The target is a DUF721 domain-containing protein from Sunxiuqinia, and the sequence used may be one domain of it. The binding site was a largely helical surface that mixes hydrophobic side chains with polar and charged ones.

Target sequence: MRRSNTQKLSDILKDYIEENRLGKKLTEVDLIASWEKVVGPMIAKYTESLRINNGTLFVKSSSPALRSELVMMKEQLKARLNEQAGEDIIKEIIFR

The binder was a 120-residue nanobody (VHH), and this was its starting sequence: QVQLQESGGGLVQPGGSLRLSCAASGSFRSIPFMGWYRQAPGKQREQVATIFSRGSTLYADSVKGRFTISRDNAKNTVYLQMNSLKPEDTAVYYCNAHYLDSSDRLLDSWGQGTQVTVSS

Predicted complex (target, then binder):
Amino acid sequence: MRRSNTQKLSDILKDYIEENRLGKKLTEVDLIASWEKVVGPMIAKYTESLRINNGTLFVKSSSPALRSELVMMKEQLKARLNEQAGEDIIKEIIFR
Amino acid sequence: QVQLQESGGGLVQPGGSLRLSCAASGSFRSIPFMGWYRQAPGKQREQVATIFSRGSTLYADSVKGRFTISRDNAKNTVYLQMNSLKPEDTAVYYCNAHYLDSSDRLLDSWGQGTQVTVSS
Repeated sequence: MRRSNTQKLSDILKDYIEENRLGKKLTEVDLIASWEKVVGPMIAKYTESLRINNGTLFVKSSSPALRSELVMMKEQLKARLNEQAGEDIIKEIIFR
Repeated sequence: QVQLQESGGGLVQPGGSLRLSCAASGSFRSIPFMGWYRQAPGKQREQVATIFSRGSTLYADSVKGRFTISRDNAKNTVYLQMNSLKPEDTAVYYCNAHYLDSSDRLLDSWGQGTQVTVSS
């Protein structure tokens, strides 16, 4: 069943918390919380998915206009998210 | 540092209108996006609208169609036109701005809040 952007992020959290891969789940939970802290809850609500793989953060947004705005701040977003993490875990951000 | 000054709050009857303003001042390179939050007594603060410097807007479902956010980039001021006000819109409304400082770092700042009361 397809859900809203806010529900999709909530489902990701629930799914990973319920699986037995606690270390990876905690990192992704911290990332989702950091994203909302940096951009605010409304932008986070319109974020369909947020995944990190090998230092690349993949951000999917349902709004092409919002995606265009976020691309303009890519390096600043990366720096803020790494600040929140306390280390340089994000090497690149890709907006889809 | 960015300082935000809200104005325009007040008491109105259901169905009425108010226009909130928030002027940004201080030291910054740019303000990529600004918006409005609100907090009713005993409730968590919620974001109601966001506007980007390029004009894109986002709205909470509860205010869509009734509230319009707009922005004057020359004055670094954001506005919230609130129409068809309902008692459930009663809250303190806070302005928030995400800005780039002189080191191109993304930061945010909050206004002090302005009270909106919708009551007969």

Residues are numbered sequentially along each chain, without an antibody numbering scheme. All structures were modeled, so every effect on binding is a prediction rather than a measurement. Each round changed the incumbent, the best binder so far, and was compared with it.

## Round 1: Y59L

The binder's Tyr59, in CDR2, only grazed target Met42 and Tyr46. Y59L was predicted to impair binding greatly, and the starting design remained the incumbent. The variant could not be placed reliably on the target. Such faint contacts do not explain the loss; the ring may have supported the nanobody's own structure.

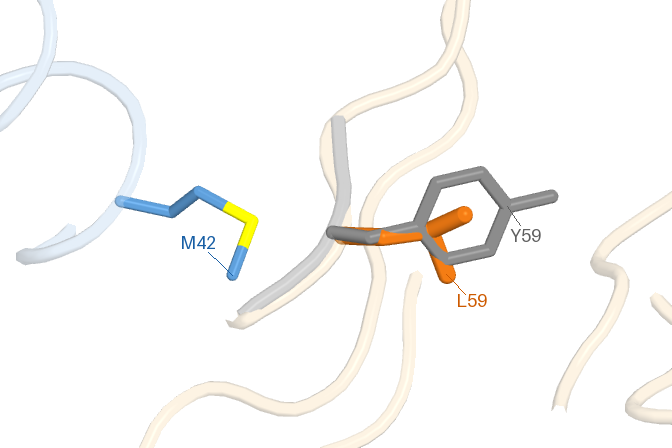
Y59L near target Met42, with the variant overlaid on the earlier pose (in close-ups, the old side chain is gray, the new one orange and target residues blue). Each close-up shows one of several predicted models, with close polar atoms joined by dashes; a bond that most other predictions lack is treated as absent in the text.

## Round 2: L106N

In CDR3, binder Leu106 made a backbone hydrogen bond to target Arg80. With L106N, predicted affinity decreased sharply, and the change was dropped. No dependable complex emerged. Asparagine could in principle make the same backbone bond, so the likelier problem was a polar amide near hydrophobic target residues such as Val38 and Leu77.

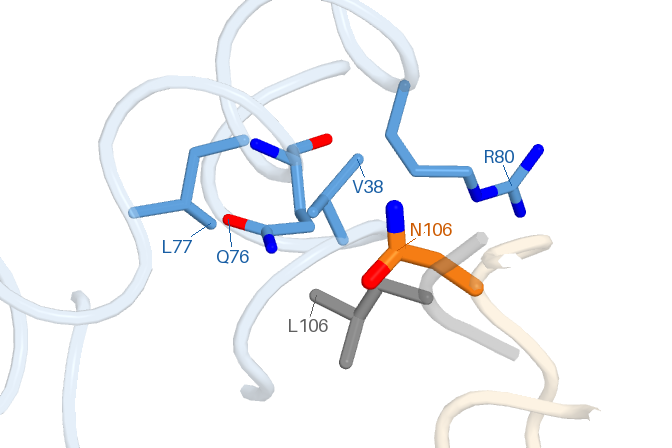
L106N overlaid on the earlier pose, with target Val38, Gln76, Leu77 and Arg80.

## Round 3: F33S, D104N and L106W

F33S replaced a CDR1 ring that lay against target Ile43 and Met73. In CDR3, D104N altered the partner of target Gln76, and L106W the residue bonded to target Arg80. The calculation strongly disfavored the set, which was discarded. The binding mode became uncertain. Losing the ring was a plausible cause, but the three effects could not be separated.

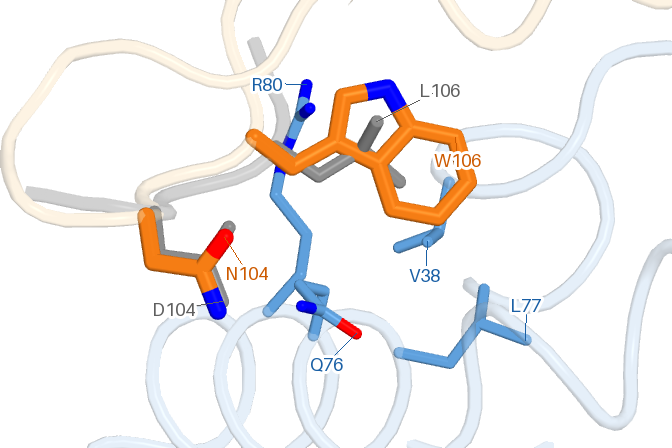
L106W and D104N with target Val38, Gln76, Leu77 and Arg80.

## Round 4: P32S, F33A and S56E

P32S and F33A changed CDR1 residues that rested on target Met73, with the phenylalanine also reaching target Ile43. S56E replaced a CDR2 serine hydrogen-bonded to target Glu69. This variant was a much poorer predicted binder and was not kept. It had no credible pose, perhaps because it both removed hydrophobic surface and put a negative charge beside the target's glutamate.

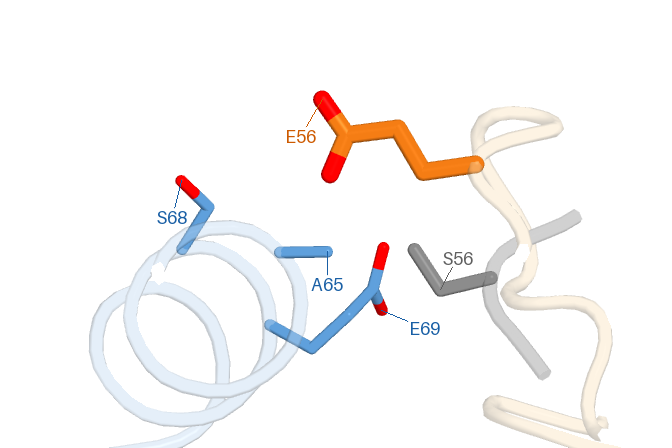
S56E with target Ala65, Ser68 and Glu69.

## Round 5: L106I

L106I exchanged the binder leucine bonded to target Arg80 for its isomer. Predicted affinity decreased, so leucine stayed. Ile106 kept the backbone bond and added packing against target Gln76 and Arg80, but binder Leu58 lost touch with target Ile43. Branching close to the backbone may have shifted the fit, offsetting a local gain with a loss elsewhere.

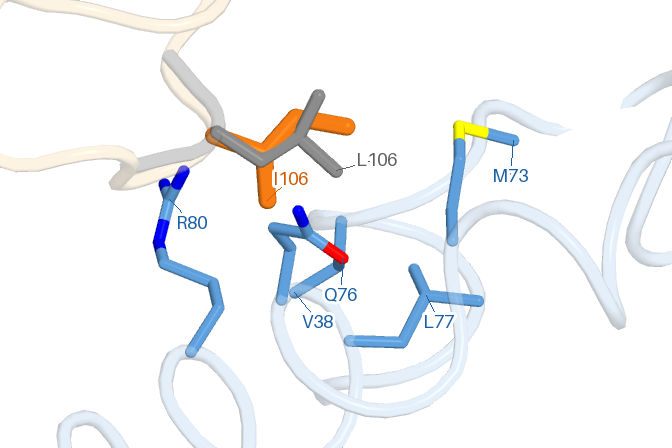
L106I with target Val38, Met73, Gln76, Leu77 and Arg80.

## Round 6: F28L, F52T and H98D

The binder's Phe28, in CDR1, had no steady target contact. Its CDR2 Phe52 covered target Ile43, Leu66 and Glu69, and its CDR3 His98 hydrogen-bonded to the backbone of target Val38. Together, F28L, F52T and H98D were predicted to impair binding and were set aside.

Leu28 made no steady contact either, Thr52 reached only target Glu69, and Asp98 merely brushed target Val38. Binder Ser56 let go of target Glu69, while binder Arg54 gained a salt bridge to it. The lost hydrophobic cover and hydrogen bonds probably outweighed the gains.

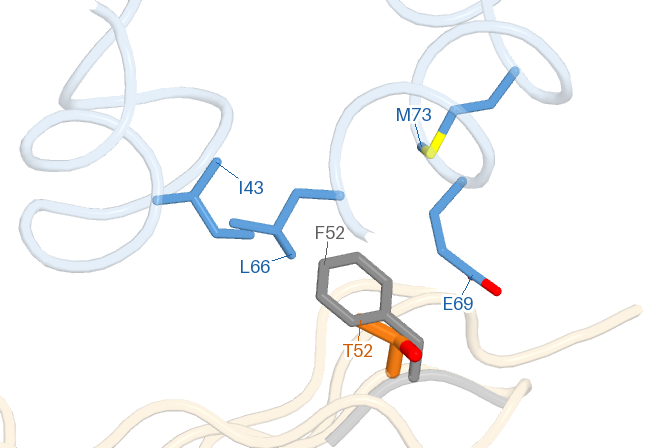
F52T with target Ile43, Leu66, Glu69 and Met73.

## Round 7: L106G

L106G removed the side chain from the binder residue whose backbone bonded to target Arg80. The calculation disfavored it heavily, and the incumbent stood. No reliable pose was found. Glycine offers no side chain to bury and makes loops more flexible, and either effect could have unsettled CDR3.

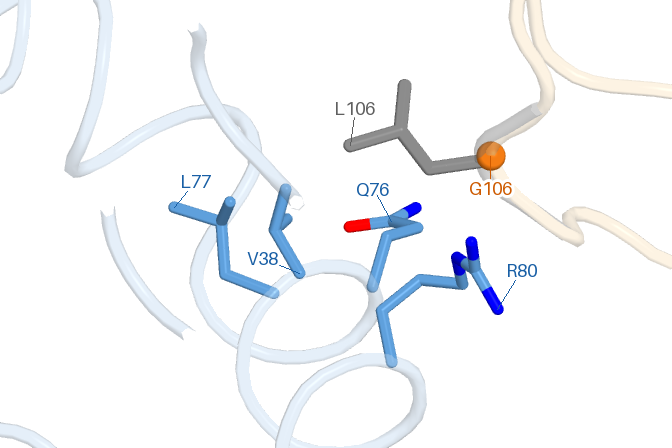
L106G overlaid on the earlier pose, with target Val38, Gln76, Leu77 and Arg80.

## Round 8: L100F and D104N

Both CDR3 residues, Leu100 and Asp104, leaned on target Gln76, and the aspartate also hydrogen-bonded to it. L100F with D104N gave a poorer predicted binder, so neither was kept. Phe100 still met the glutamine, but Asn104 hardly did. Binder His98 also lost its bond to target Val38, and framework Gln47 its contact with target Pro41. Carboxylate accepts hydrogen bonds better than an amide does, although the bulkier ring could equally have displaced the loop.

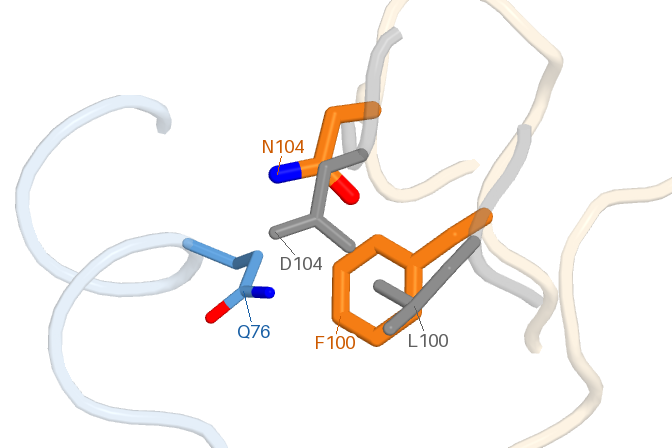
L100F and D104N with target Gln76.

## Round 9: R54W

The binder's Arg54, in CDR2, lay along target Glu69 and Met72. R54W was predicted to impair binding and was rejected. Tryptophan touched the same residues, so the contacts alone gave no explanation. A positive charge near the target's glutamate may have helped even without a steady salt bridge.

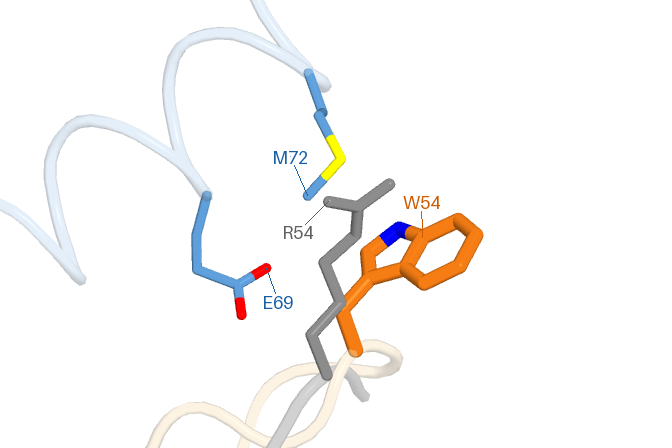
R54W with target Glu69 and Met72.

## Round 10: P32R and S56Y

Binder Pro32 rested on target Met73, and binder Ser56 hydrogen-bonded to target Glu69. With P32R and S56Y, predicted affinity increased, and this variant became the incumbent.

Arg32 kept the methionine contact. Tyr56 packed against target Ala65 and Leu66 and hydrogen-bonded to target Ser63. Binder Arg54 gained a bond to target Ser68, while binder Leu58 withdrew from target Ile43 and Leu66. The ring's coverage of nonpolar surface may have helped, as may the added positive charge, but neither change was tested alone.

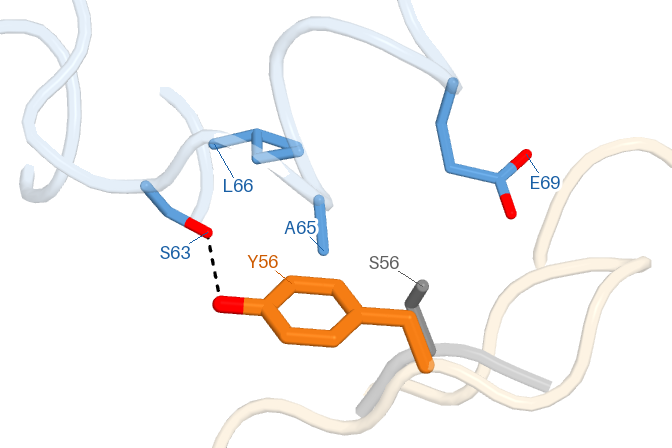
S56Y with target Ser63, Ala65, Leu66 and Glu69.

## Round 11: F33V, Y56L and R105K

F33V replaced the binder ring on target Ile43 and Met73, and Y56L the one beside target Ser63, Ala65 and Leu66. R105K altered a CDR3 residue that skimmed target Glu83. Predicted affinity decreased steeply, and the incumbent was retained.

Val33 no longer reached target Ile43. Leu56 kept the nonpolar contacts without the hydrogen bond, and Lys105 formed a salt bridge with target Glu83. Shrinking binder position 33 was a recurring suspect, though never isolated, and the new salt bridge did not rescue the set.

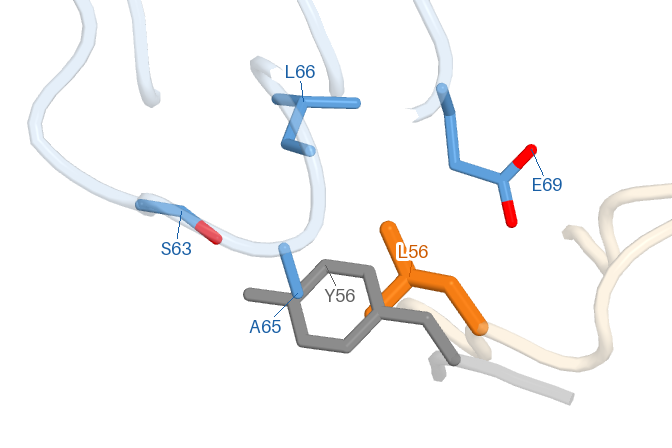
Y56L with target Ser63, Ala65, Leu66 and Glu69.

## Round 12: T50I

The binder's Thr50, in CDR2, made only glancing contact with target Met42. T50I was favored by the calculation and was carried forward. Ile50 packed against target Met42 and Ile43, and binder Leu58 regained target Leu66. Isoleucine keeps threonine's branching but trades the hydroxyl for a longer hydrocarbon arm, which probably filled space against this hydrophobic patch.

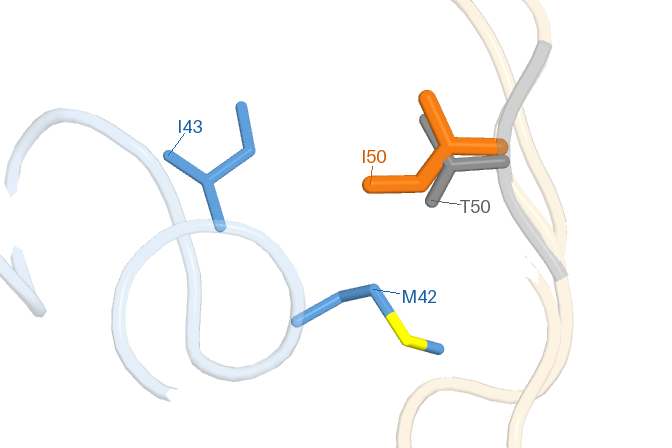
T50I with target Met42 and Ile43.

## Round 13: F52M and H98Y

Binder Phe52 spanned target Ile43, Leu66 and Glu69, while binder His98 bonded to the backbone of target Val38. F52M with H98Y was disfavored by the calculation and went no further.

Met52 preserved the ring's partners, whereas Tyr98 gave up the hydrogen bond and leaned on target Val39. Around target Glu69, binder Arg32 gained a salt bridge and Ser53 a hydrogen bond, but Arg54 lost contact. The missing bond to the target backbone or methionine's greater flexibility could have accounted for the decline.

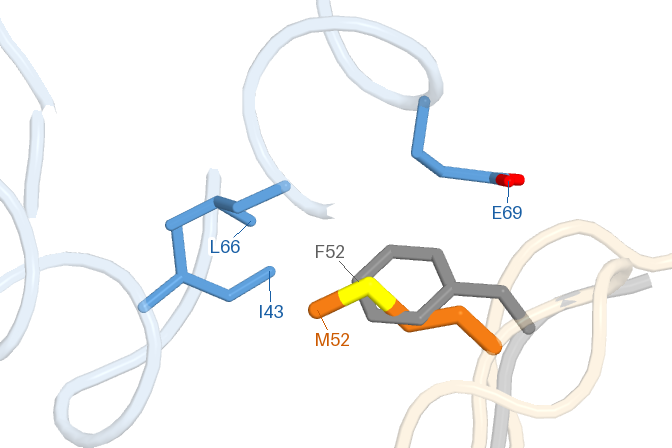
F52M with target Ile43, Leu66 and Glu69.

## Round 14: R32I, F52R and Y56V

R32I changed the binder residue on target Met73, F52R the ring over target Ile43, Leu66 and Glu69, and Y56V the ring along target Ser63, Ala65, Leu66 and Glu69. The combination was predicted to impair binding severely and was abandoned. The model gave no trustworthy arrangement. Removing both rings while pushing a charge toward hydrophobic residues was a likely cause.

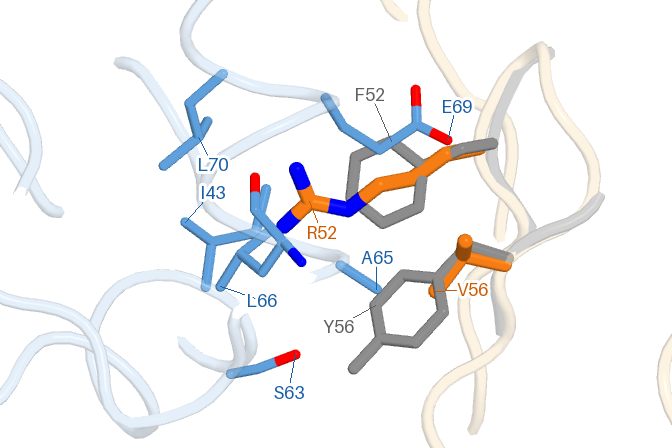
F52R and Y56V overlaid on the earlier pose, with target Ile43, Ser63, Ala65, Leu66, Glu69 and Leu70.

## Round 15: F52N

F52N alone replaced the binder ring that covered target Ile43, Leu66 and Glu69. The result was a far poorer predicted binder, so phenylalanine stayed. The complex could no longer be modeled with confidence. This isolated change suggested a need for hydrophobic bulk here, consistent with the threonine and arginine variants; the methionine variant hinted that shape might matter too.

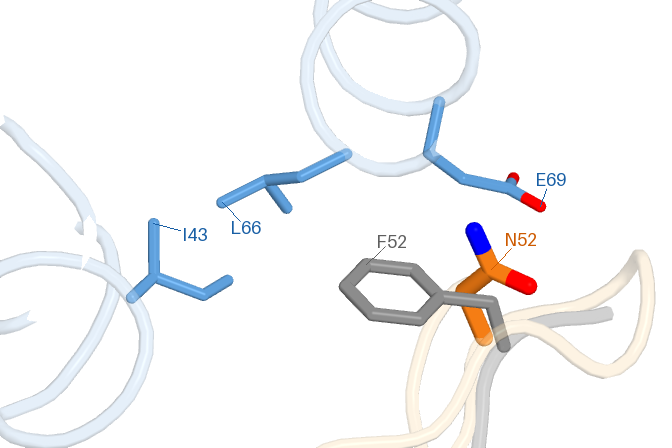
F52N overlaid on the earlier pose, with target Ile43, Leu66 and Glu69.

## Round 16: I50R, L58M and L107Y

In CDR2, Ile50 sat against target Met42 and Ile43, and Leu58 against target Met42, Tyr46 and Leu66. CDR3 Leu107 just brushed target Arg80. I50R, L58M and L107Y caused a large decrease in predicted affinity and were not adopted. No convincing pose remained. A long, charged arginine probably fitted badly where isoleucine had helped, though the other changes may have contributed.

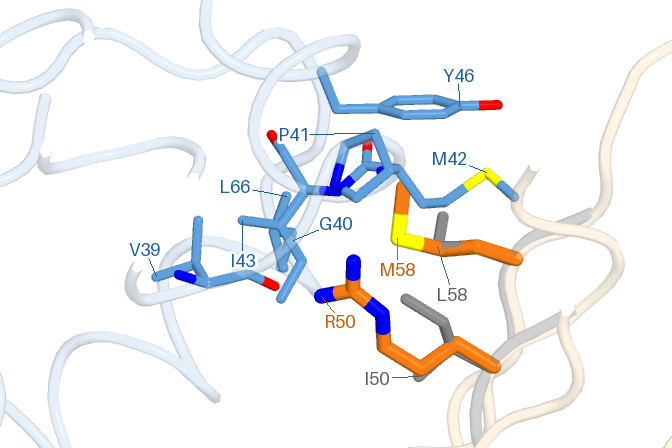
L58M and I50R overlaid on the earlier pose, with target Val39, Gly40, Pro41, Met42, Ile43, Tyr46 and Leu66.

## Round 17: R54Y and L100T

Binder Arg54 hydrogen-bonded to target Ser68 and lay along target Glu69 and Met72, while binder Leu100 touched target Gln76. The calculation strongly disfavored R54Y with L100T, leaving the incumbent in place. The nanobody adopted a different pose, with Tyr54 scarcely meeting target Glu69 and Thr100 lacking any steady contact. Weakening two separate loops at once may have let it slip.

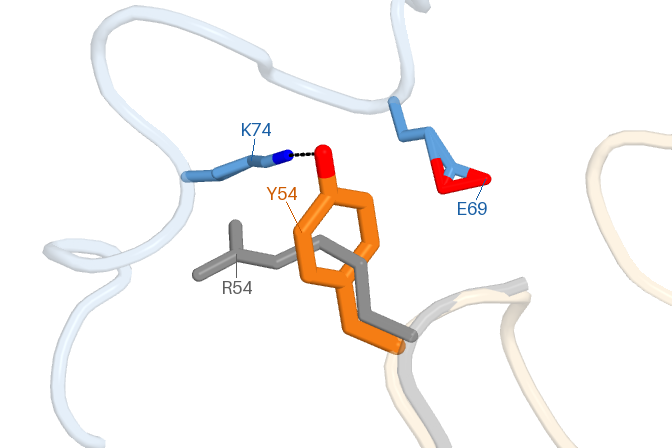
R54Y with target Glu69 and Lys74, with the earlier binder overlaid on the new pose.

## Round 18: Y56L, L100I and L106Y

Y56L replaced the binder ring along target Ser63, Ala65, Leu66 and Glu69. L100I altered a contact with target Gln76, and L106Y the residue bonded through its backbone to target Arg80. The trio was predicted to improve binding and became the incumbent.

Leu56 kept target Ala65 and Leu66, and Ile100 kept target Gln76. Tyr106 lost the backbone bond but spread across target Val38, Met73, Gln76, Leu77 and Arg80. Binder Arg32 gained a salt bridge to target Glu69, while binder Leu58 lost target Leu66. The tyrosine's broad packing was the most plausible benefit, although no variant isolated it. Y56L had also appeared in round 11, showing how little a combination can reveal about one member.

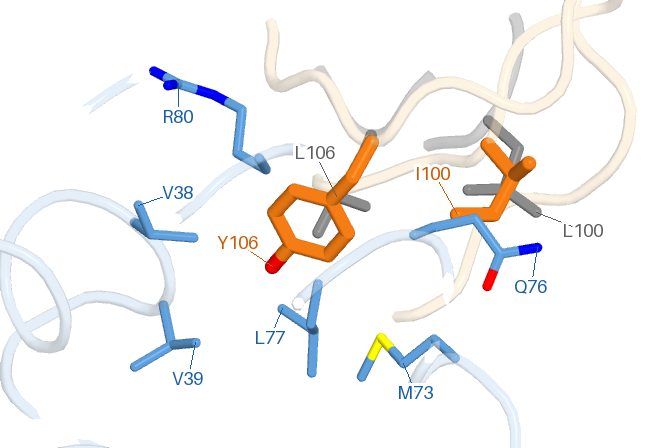
L106Y and L100I with target Val38, Val39, Met73, Gln76, Leu77 and Arg80.

## What the target wants from a binder

The round 18 design was the best overall, with a confidently modeled interface and far higher predicted affinity than the start. It carried P32R, T50I, S56L, L100I and L106Y.

Final sequence: QVQLQESGGGLVQPGGSLRLSCAASGSFRSIRFMGWYRQAPGKQREQVAIIFSRGLTLYADSVKGRFTISRDNAKNTVYLQMNSLKPEDTAVYYCNAHYIDSSDRYLDSWGQGTQVTVSS

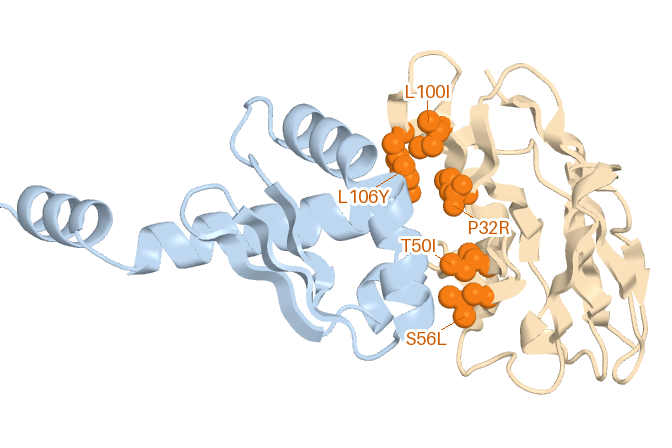
The final complex, with the target pale blue, the binder pale orange and side chains that differ from the start as orange spheres.

The predictions favor hydrophobic cover over target Met42, Ile43, Ala65 and Leu66, supplied by binder Phe33, Ile50, Phe52, Leu56 and Leu58. Single changes gave the clearest support to Ile50 and Phe52. At binder position 106, tyrosine appeared to suit the surface between target Val38 and Arg80, with an aliphatic residue at 100 beside target Gln76.

The favored design also supplied polar partners: binder Arg32 and Arg54 near target Glu69, His98 for the backbone of target Val38, and Asp104 for target Gln76. Its framework contributed Tyr37 on target Pro41, Gln47 on target Met42 and Asp61 opposite target Lys45, none of which was varied.

In the binder, the predictions argue against asparagine at 52, asparagine, glycine or isoleucine at 106, tryptophan at 54, and leucine in place of Tyr59. More tentatively, because the evidence came from combinations, they disfavor shrinking Phe33, replacing His98 or Asp104, placing arginine at 50 or 52, and setting an acidic side chain beside target Glu69.